Biochemist: The target is the phosphatase NudJ from Gammaproteobacteria: MPDKIHLTVATVIEKDDYFLMVKETSFGKQVINQPAGHVEPGEDILQAAVRETLEETGWDVSISGFLGISTHYASQNGVTYYRMTFVAEAISHHQEYQIDDDIDCAVWMSVDEIIAAKHQLRSDMVLSCIEDYRAKRIFPLEIFRNKL

The starting binder is an antibody Fv: VH: QVQLQQSDAELVKPGASVKISCKASGYLFVSKSLHWAKQKPEQGLEWIGYINPDEDFTKYNEKFKGKATLTADKSSSTAYMQLNSLTSEDSAVYFCKRNNPTHWGQGTTLTVSS VL: DIQMTQSPASLSVSVGETVTITCRASENLGNKLAWYQQKQGKSPQLLVYAASNLADGVPSRFSGSGSGTQYSLKINSLQSEDFGSYYCQHSRLGVLTFGGGTRLEIK

This is the structural model for those sequences.
């Protein structure tokens, strides 16, 4: 029962009208997503978002806003994912960083490129969180209490 | 500290089955896929397949389809590999491996002897 | 399927010498190539990732190079603890491919 609820984080990172995306493997197929992953036990949620972005793209980022909580039920494995999506600012790229082997590459994509690739997006949340970002539906980070 | 602890060496007869375990600790088990590899004595490494415990998805090297079955128990943070219809060609050391950062289990020696 | 040819299969050298091991692939690997060292009876240890980046704690006498279809591992000023086997590895969409290995013997 506990293994059927997963807490995940994702980051929307925009630079000069391009968004930082990853090409990754999902159920054996290449898909396109924001940098995203699970929160670890004992880990601060905002730091999980920074860590996952670094691990998957080699980019240091700072979290600047919150886009909300999405719920996704994955019928293929019976898991309910709670995804917290953040706005993050790109700081620096560590080209030599060892990114995850399951990540094929990180890539900067325009909105038009993302829409053109919609058949490869990991879920409809990929576009919907970009829509929220562009509509300025951003919540302040003060709602997160970081005492662990 | 990430650790992958594999089960002890096995001595089995031809035709039997065996189940090798790989217990993960030091990270969230479902956050990373686990790979399995075979190494015959004095030979190279051969990829068997992986399991993604988040997705419950497995992918196999075609050579090992029907020979190997990969499973995971999330409640114990343990991955398993079952090998069926054992022959002397299955005698090898078997490793589990996590990707990035890379961690390897210590290996499990399987000896199939009549 | 990607084919990876690693050479030489074995090599006998003295402490202090320089060794080069090569890995050739049937197609462009996009620098997604790792090198492992394996001591007898032990599990492999990561030396190089992404073709040229040293893993943490690996001595600077090791270096990786190459691109496209050809990659090399170089060991300068070989030490006695460097004997063992060496493997290149590529990954794509979760599939791992290993080179055939190189056994390095110290005279």
């Amino acid at each position: 029962m506990p293994d059927k609820i997963h807490l995940t984080v994702a980051t929307v990172i925009e630079k000069d009208d391009y968004f930082l995306m990853v090409k990754e493997t999902s159920f054996g197929k290449q898909v396109i997503n924001q940098p995203a992953g699970h929160v670890e036990p004992g880990e601060d949620i905002l730091q999980a978002a920074v860590r996952e972005t670094l691990e998957e793209t080699g980019w240091d980022v700072s979290i600047s806003g919150f886009l909300g909580i999405s719920t996704h039920y994955a019928s293929q494995n019976g898991v309910t994912y709670y995804r917290m999506t953040f706005v993050a600012e790109a700081i620096s790229h560590h080209q030599e960083y060892q990114i995850d082997d399951d990540i094929d590459c990180a890539v900067w994509m325009s909105v038009d490129e993302i829409i053109a690739a919609k058949h490869q997006l990991r879920s409809d949340m990929v576009l919907s969180c970009i829509e929220d970002y562009r509509a300025k539906r951003i919540f302040p980070l003060e709602i997160f209490r970081n005492k662990l | 500290q990430v650790q992958l602890q594999q089960s002890d060496a096995e001595l089995v007869k031809p035709g039997a089955s065996v189940k090798i375990s790989c217990k993960a600790s030091g990270y969230l088990f479902v956050s990373k896929s686990l790979h399995w590899a075979k190494q015959k004595p004095e030979q190279g490494l051969e990829w068997i397949g992986y399991i993604n415990p988040d997705e419950d998805f497995t992918k196999y090297n075609e050579k090992f389809k029907g020979k190997a079955t990969l499973t995971a128990d999330k409640s114990s943070s343990t991955a398993y590999m079952q090998l069926n219809s054992l022959t002397s060609e299955d005698s090898a050391v078997y490793f589990c491996k996590r990707n990035n950062p890379t961690h390897w289990g210590q290996g499990t020696t399987l000896t199939v002897s009549s | 399927d990607i084919q990876m040819t690693q050479s030489p299969a074995s090599l006998s050298v003295s402490v202090g010498e320089t060794v080069t091991i090569t890995c050739r692939a049937s197609e462009n690997l996009g620098n997604k190539l790792a090198w492992y060292q394996q001591k007898q009876g032990k599990s492999p240890q990561l030396l190089v990732y992404a073709a040229s980046n040293l893993a943490d704690g690996v001595p600077s006498r090791f270096s990786g190079s190459g691109s496209g279809t050809q990659y090399s591992l170089k060991i300068n000023s070989l030490q006695s603890e460097d004997f063992g086997s060496y493997y290149c590895q590529h990954s794509r969409l979760g599939v791992l491919t290993f080179g055939g290995g190189t056994r390095l013997e110290i005279k």

How does it sit on the target?

Structural biologist: Every structure and binding effect here comes from computation, not experiment. Numbering is sequential along the heavy chain (HC) and light chain (LC).

In CDR-H1, HC L28 and S31 meet target H38 and E40, while HC K32 forms salt bridges with target E55 and D100. CDR-H2 reaches target H6, Y81 and S26 through G28. CDR-H3, LC K32 and LC Y49 line the acidic target loop from E96 to I103.

Biochemist: If LC Q89→F were built, would it beat the starting design?

Structural biologist: Probably not; they are predicted to be even. Both side chains at this CDR-L3 position only graze target D101. Nearby LC S91 gains a hydrogen bond to that aspartate, without evident benefit. The start remains the parent, the design we build on.

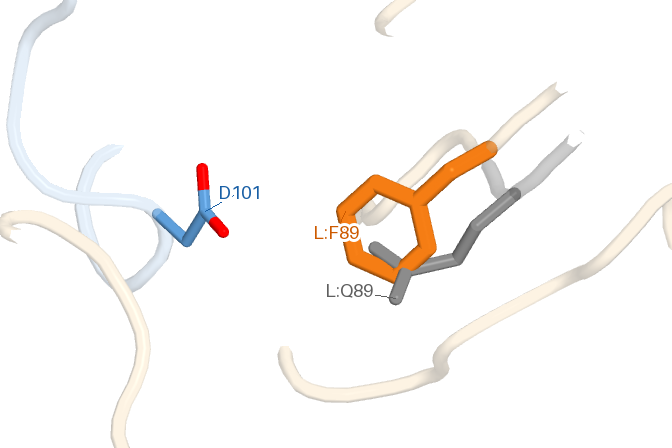
LC Q89→F beside target D101, with the old side chain gray, the new one orange and the target blue. In every panel, a dashed line is a polar contact in that particular model; only those that persist from model to model count as bonds in the text.

Biochemist: Would HC D54→W/LC S91→Y strengthen the grip?

Structural biologist: No, the predicted grip is far weaker. In the parent, HC D54 in CDR-H2 hydrogen-bonds to target H6 and Y81, and LC S91 in CDR-L3 skims target D101. The variant cannot be placed reliably, so its contacts are unknown. Large aromatics may crowd these sites, but neither edit can be blamed alone.

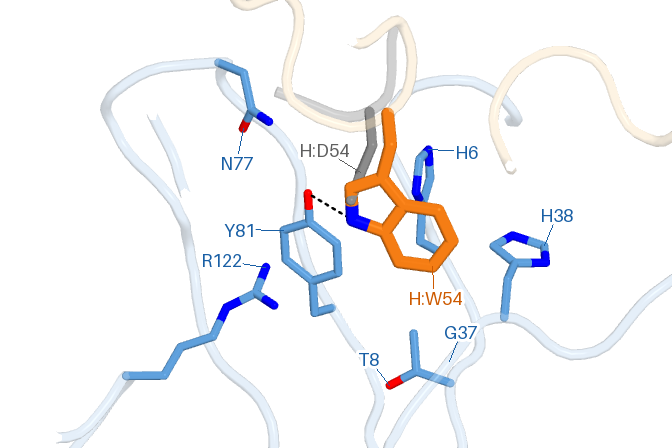
HC D54→W with target H6, H38, N77 and Y81.

Biochemist: How would you classify LC S91→A?

Structural biologist: As affinity-enhancing, by prediction. Serine hardly reaches target D101, whereas alanine rests against it. A methyl group may fit better than a hydroxyl that sheds water without finding a steady partner. This variant becomes the parent.

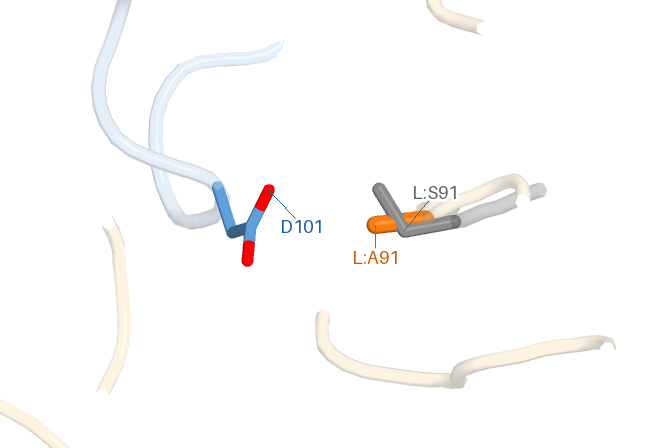
LC S91→A beside target D101.

Biochemist: Imagine the parent with HC S33→T/LC G94→S. How would its affinity compare?

Structural biologist: It is expected to be higher. In CDR-L3, glycine only brushes target T25, while serine hydrogen-bonds to target D102. HC residue 33, in CDR-H1, stays at the fringe of that aspartate.

Elsewhere, HC E55 gains a salt bridge with target R122, and LC Q89 and the LC L93 backbone gain hydrogen bonds to target D101 and D104, respectively. HC N100 loses its bond to the target I99 backbone. The new hydroxyl may help seat the acidic loop, though the edits' shares cannot be separated. Both carry forward.

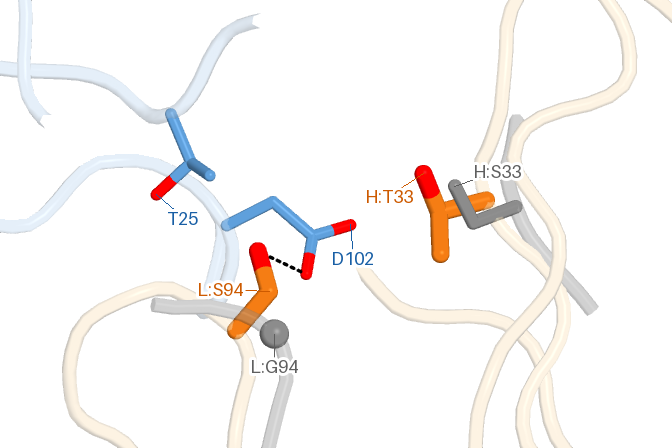
HC S33→T/LC G94→S with target T25 and D102.

Biochemist: Does HC Y27→F/HC S31→L represent an improvement?

Structural biologist: No, a large predicted regression. Both sit in CDR-H1. Leucine still lies against target H38 but cannot make serine's hydrogen bond to target E40, and phenylalanine loses tyrosine's faint contact there. The HC L28 backbone bond to target E40 and the HC K32 salt bridge to target E55 also disappear. Together the edits seem to loosen this loop's polar attachments.

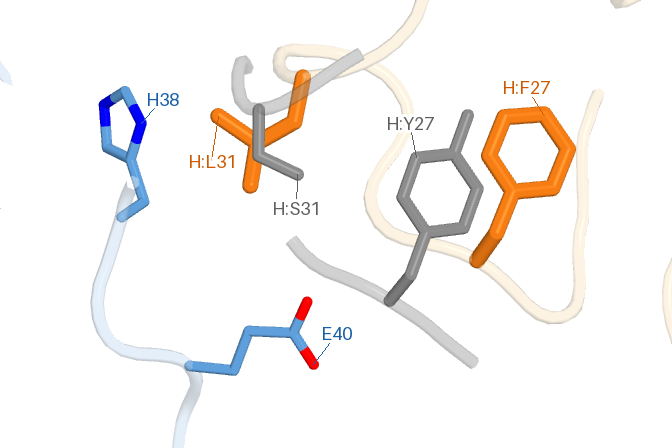
HC Y27→F/HC S31→L with target H38 and E40.

Biochemist: Is HC N99→A/LC N53→H harmful or helpful?

Structural biologist: Neither; it is modelled as roughly neutral. In CDR-H3, alanine gives up asparagine's contact with target D101 and hydrogen bond to target D102. HC T33 picks up a bond to the latter, which may compensate. In CDR-L2, histidine leans on target E96 just as asparagine does. The parent stays.

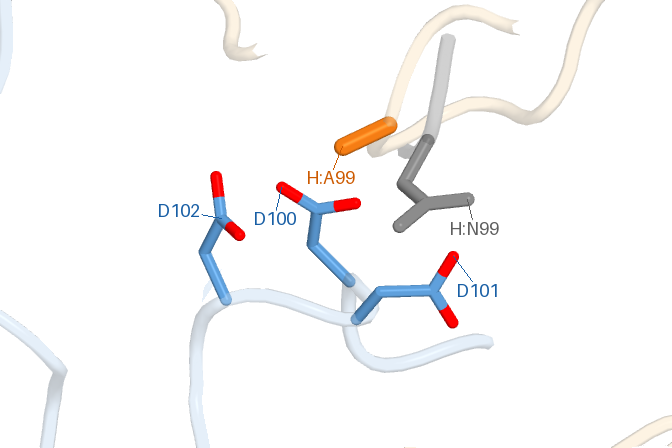
HC N99→A with target D100, D101 and D102.

Biochemist: Would a variant with HC E55→I outbind the parent?

Structural biologist: Probably not; it is predicted to fall far short. This CDR-H2 glutamate hydrogen-bonds to target S26 and the target F27 backbone, and pairs with target R122. Isoleucine keeps only the packing against target F27, suggesting that the carboxylate is what matters.

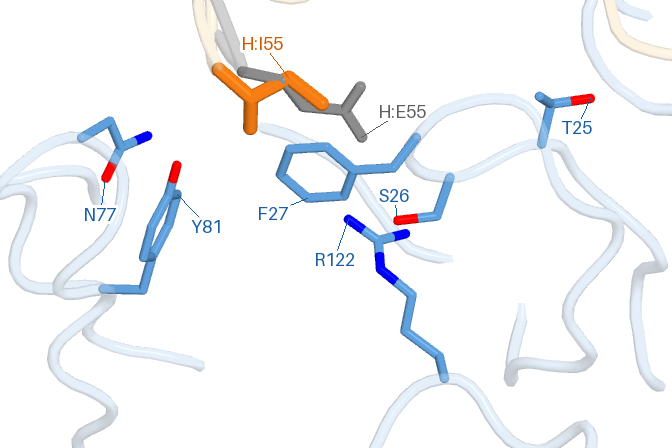
HC E55→I with target S26, F27 and R122.

Biochemist: Would HC N99→S tighten the hold?

Structural biologist: No, computed binding stays roughly where it is. The shorter serine only skims target D100 through D102, but HC T33 again supplies a hydrogen bond to target D102. HC N100 regains contacts with target Q98 and I99, while LC K32 and Q89 lose bonds to target D101. These shifts apparently cancel, and the edit is not kept.

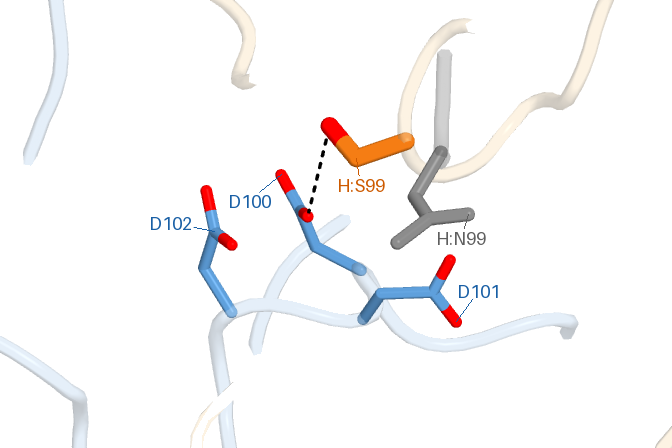
HC N99→S with target D100, D101 and D102.

Biochemist: Is HC N100→R/LC N53→Y affinity-enhancing, affinity-reducing or neutral?

Structural biologist: Neutral, in the prediction. In CDR-H3, arginine trades a hydrogen bond to the target E55 backbone for salt bridges with target E52 and E56. Tyrosine keeps the contact with target E96 and adds a bond to the target Q95 backbone. The richer contacts don't explain the tie; perhaps desolvating and ordering larger side chains offsets them. Neither edit is retained.

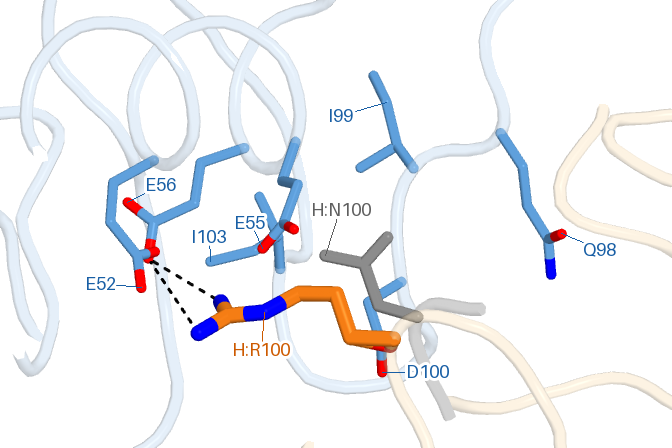
HC N100→R with target E52, E55, E56 and D100.

Biochemist: Suppose only HC F57→Y differs from the parent. How does affinity compare?

Structural biologist: Predicted affinity is comparable. Either ring at this CDR-H2 position lies against target F27 and G28, and the added hydroxyl finds no partner on the target. Phenylalanine stays.

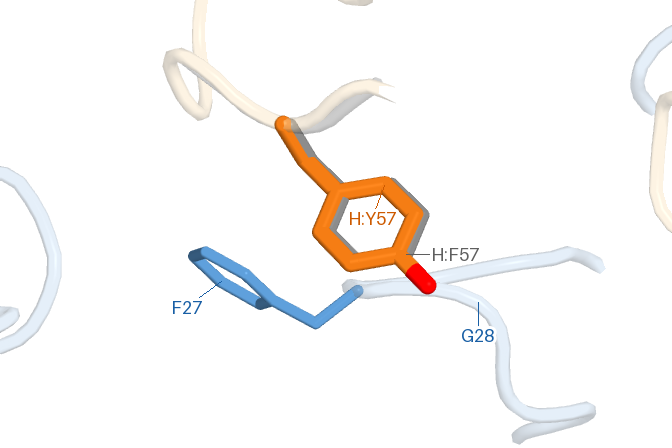
HC F57→Y with target F27 and G28.

Biochemist: Does LC K32→V improve binding?

Structural biologist: No, it is a computed regression. This CDR-L1 lysine hydrogen-bonds to the backbone of target D101 and I103. Valine, short and nonpolar, merely grazes target D104. Other contacts go too, including the salt bridge from HC E55 to target R122, so lysine's reach may steady the wider interface.

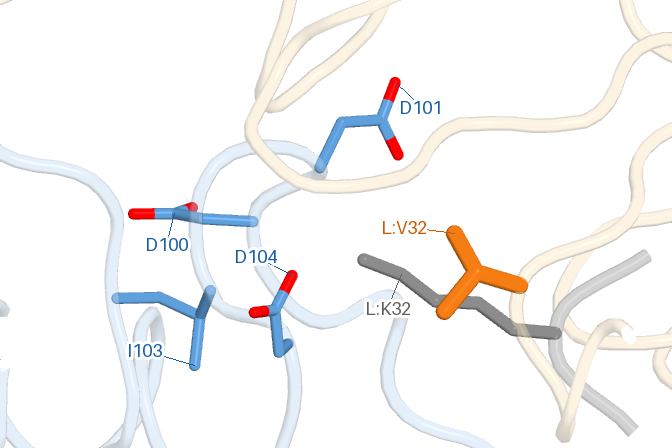
LC K32→V with target D101, I103 and D104.

Biochemist: Does HC T33→I help or harm the complex?

Structural biologist: It is predicted to help. The parent's threonine hardly meets target D102, whereas isoleucine fits against it, and HC N99 now does too. With HC N99 and LC S94 already hydrogen-bonding to that aspartate, filling the adjacent space may be worth more than a spare hydroxyl. This is the new parent.

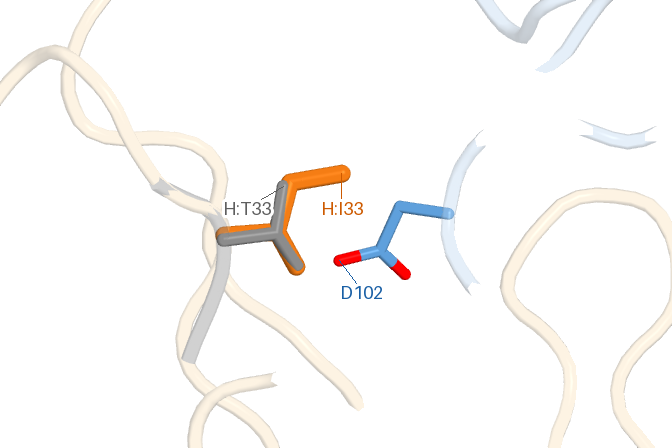
HC T33→I beside target D102.

Biochemist: If HC F57→Y/HC N99→S were built on this parent, would it come out ahead?

Structural biologist: Probably not; it is expected to fall short. Tyrosine keeps the ring contacts with target F27 and G28. Serine still meets target D101 but loses target D102, as do HC I33 and HC H35. A new salt bridge from HC K97 to target D101 apparently cannot make up for that. The contacts point toward the serine, although this pair doesn't isolate it.

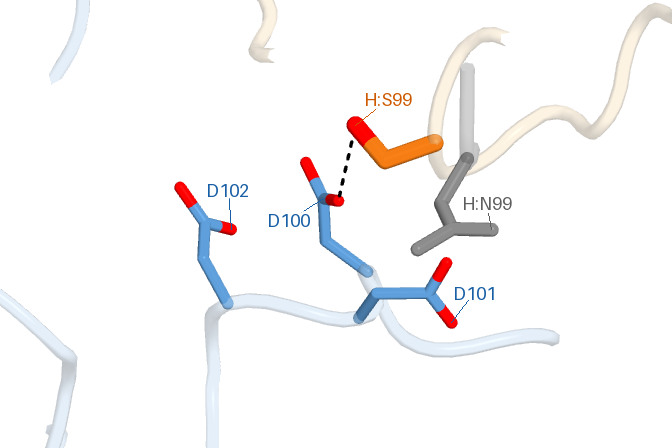
HC N99→S with target D100, D101 and D102.

Biochemist: Would HC N52→K strengthen the grip?

Structural biologist: No, modelled binding is far weaker. This CDR-H2 asparagine has no consistent target contact. Lysine gains a hydrogen bond to the target T25 backbone, but packing is lost between HC D54 and target Y81, and between HC N99 and target D102. Asparagine may support the loop's shape, though the contacts don't fully explain so large a drop.

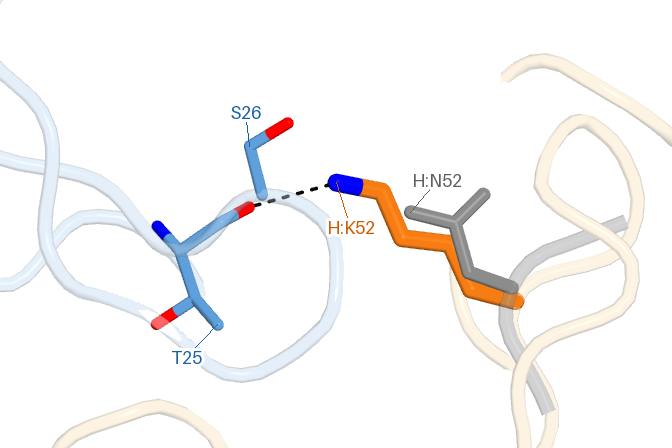
HC N52→K with target T25 and S26.

Biochemist: How would you classify HC N99→S alone on the current parent?

Structural biologist: As affinity-reducing, by prediction. Serine loses asparagine's hold on target D102 and only brushes target D101. HC H35 and LC Q89 lose their hydrogen bonds to those respective aspartates, although HC K97 gains a salt bridge to target D101.

The same edit is neutral alongside HC T33, whose hydroxyl can bond to target D102. Isoleucine offers no such backup, which may be why asparagine now matters.

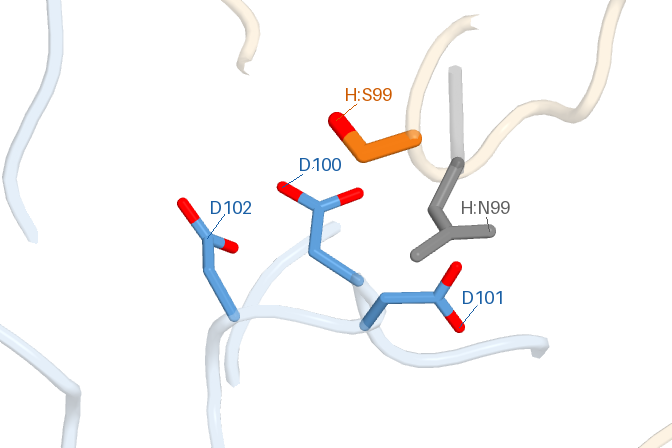
HC N99→S with target D100, D101 and D102.

Biochemist: Picture the parent with just HC V30→P. Where would its affinity stand?

Structural biologist: Lower, as computed. Both residues rest against target H6, so the contacts don't explain it. Proline restricts the backbone and removes an amide hydrogen, which might strain CDR-H1.

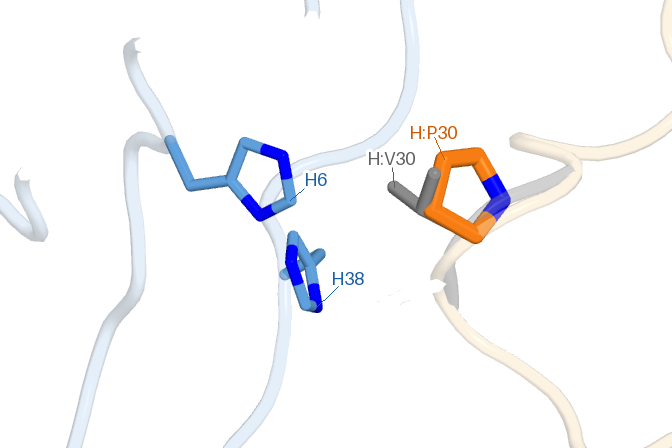
HC V30→P with target H6 and H38.

Biochemist: Which design is best overall?

Structural biologist: The one carrying HC S33→I/LC S91→A/LC G94→S. It is predicted to bind far better than the start, and its interface is modelled with confidence.

Its sequence is: VH: QVQLQQSDAELVKPGASVKISCKASGYLFVSKILHWAKQKPEQGLEWIGYINPDEDFTKYNEKFKGKATLTADKSSSTAYMQLNSLTSEDSAVYFCKRNNPTHWGQGTTLTVSS VL: DIQMTQSPASLSVSVGETVTITCRASENLGNKLAWYQQKQGKSPQLLVYAASNLADGVPSRFSGSGSGTQYSLKINSLQSEDFGSYYCQHARLSVLTFGGGTRLEIK

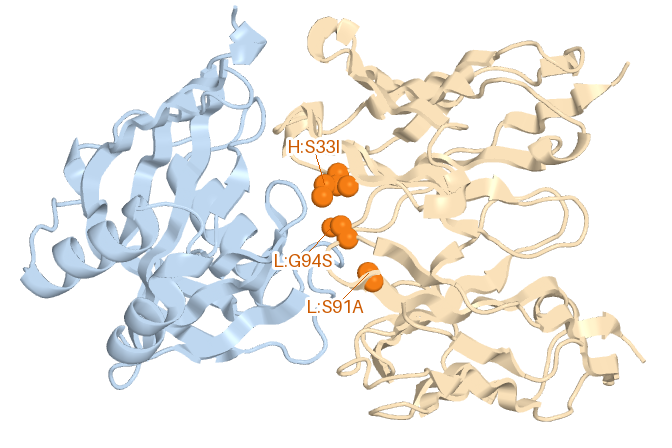
The whole final complex, with the target pale blue, the binder pale orange and side chains that differ from the start as orange spheres.

Biochemist: What does this target want from a binder?

Structural biologist: The predictions favor close packing and hydrogen-bond donors around target D101 and D102. Small LC A91 and branched HC I33 supply the packing, while HC H35, HC N99, LC Q89 and LC S94 supply the bonds. LC K32 adds a long, positive side chain that reaches the loop's backbone and target D104.

They also favor keeping the other polar anchors: a small hydroxyl at HC 31 for target E40, a carboxylate at HC 54 for target H6 and Y81, and another at HC 55 for target S26 and R122. The evidence for the first two comes from paired edits. HC 57 accepts either phenylalanine or tyrosine, at least alongside HC T33.

They disfavor hydrophobic replacements for those anchors or LC K32, lysine at HC 52, proline at HC 30, and serine at HC 99 once HC 33 is isoleucine.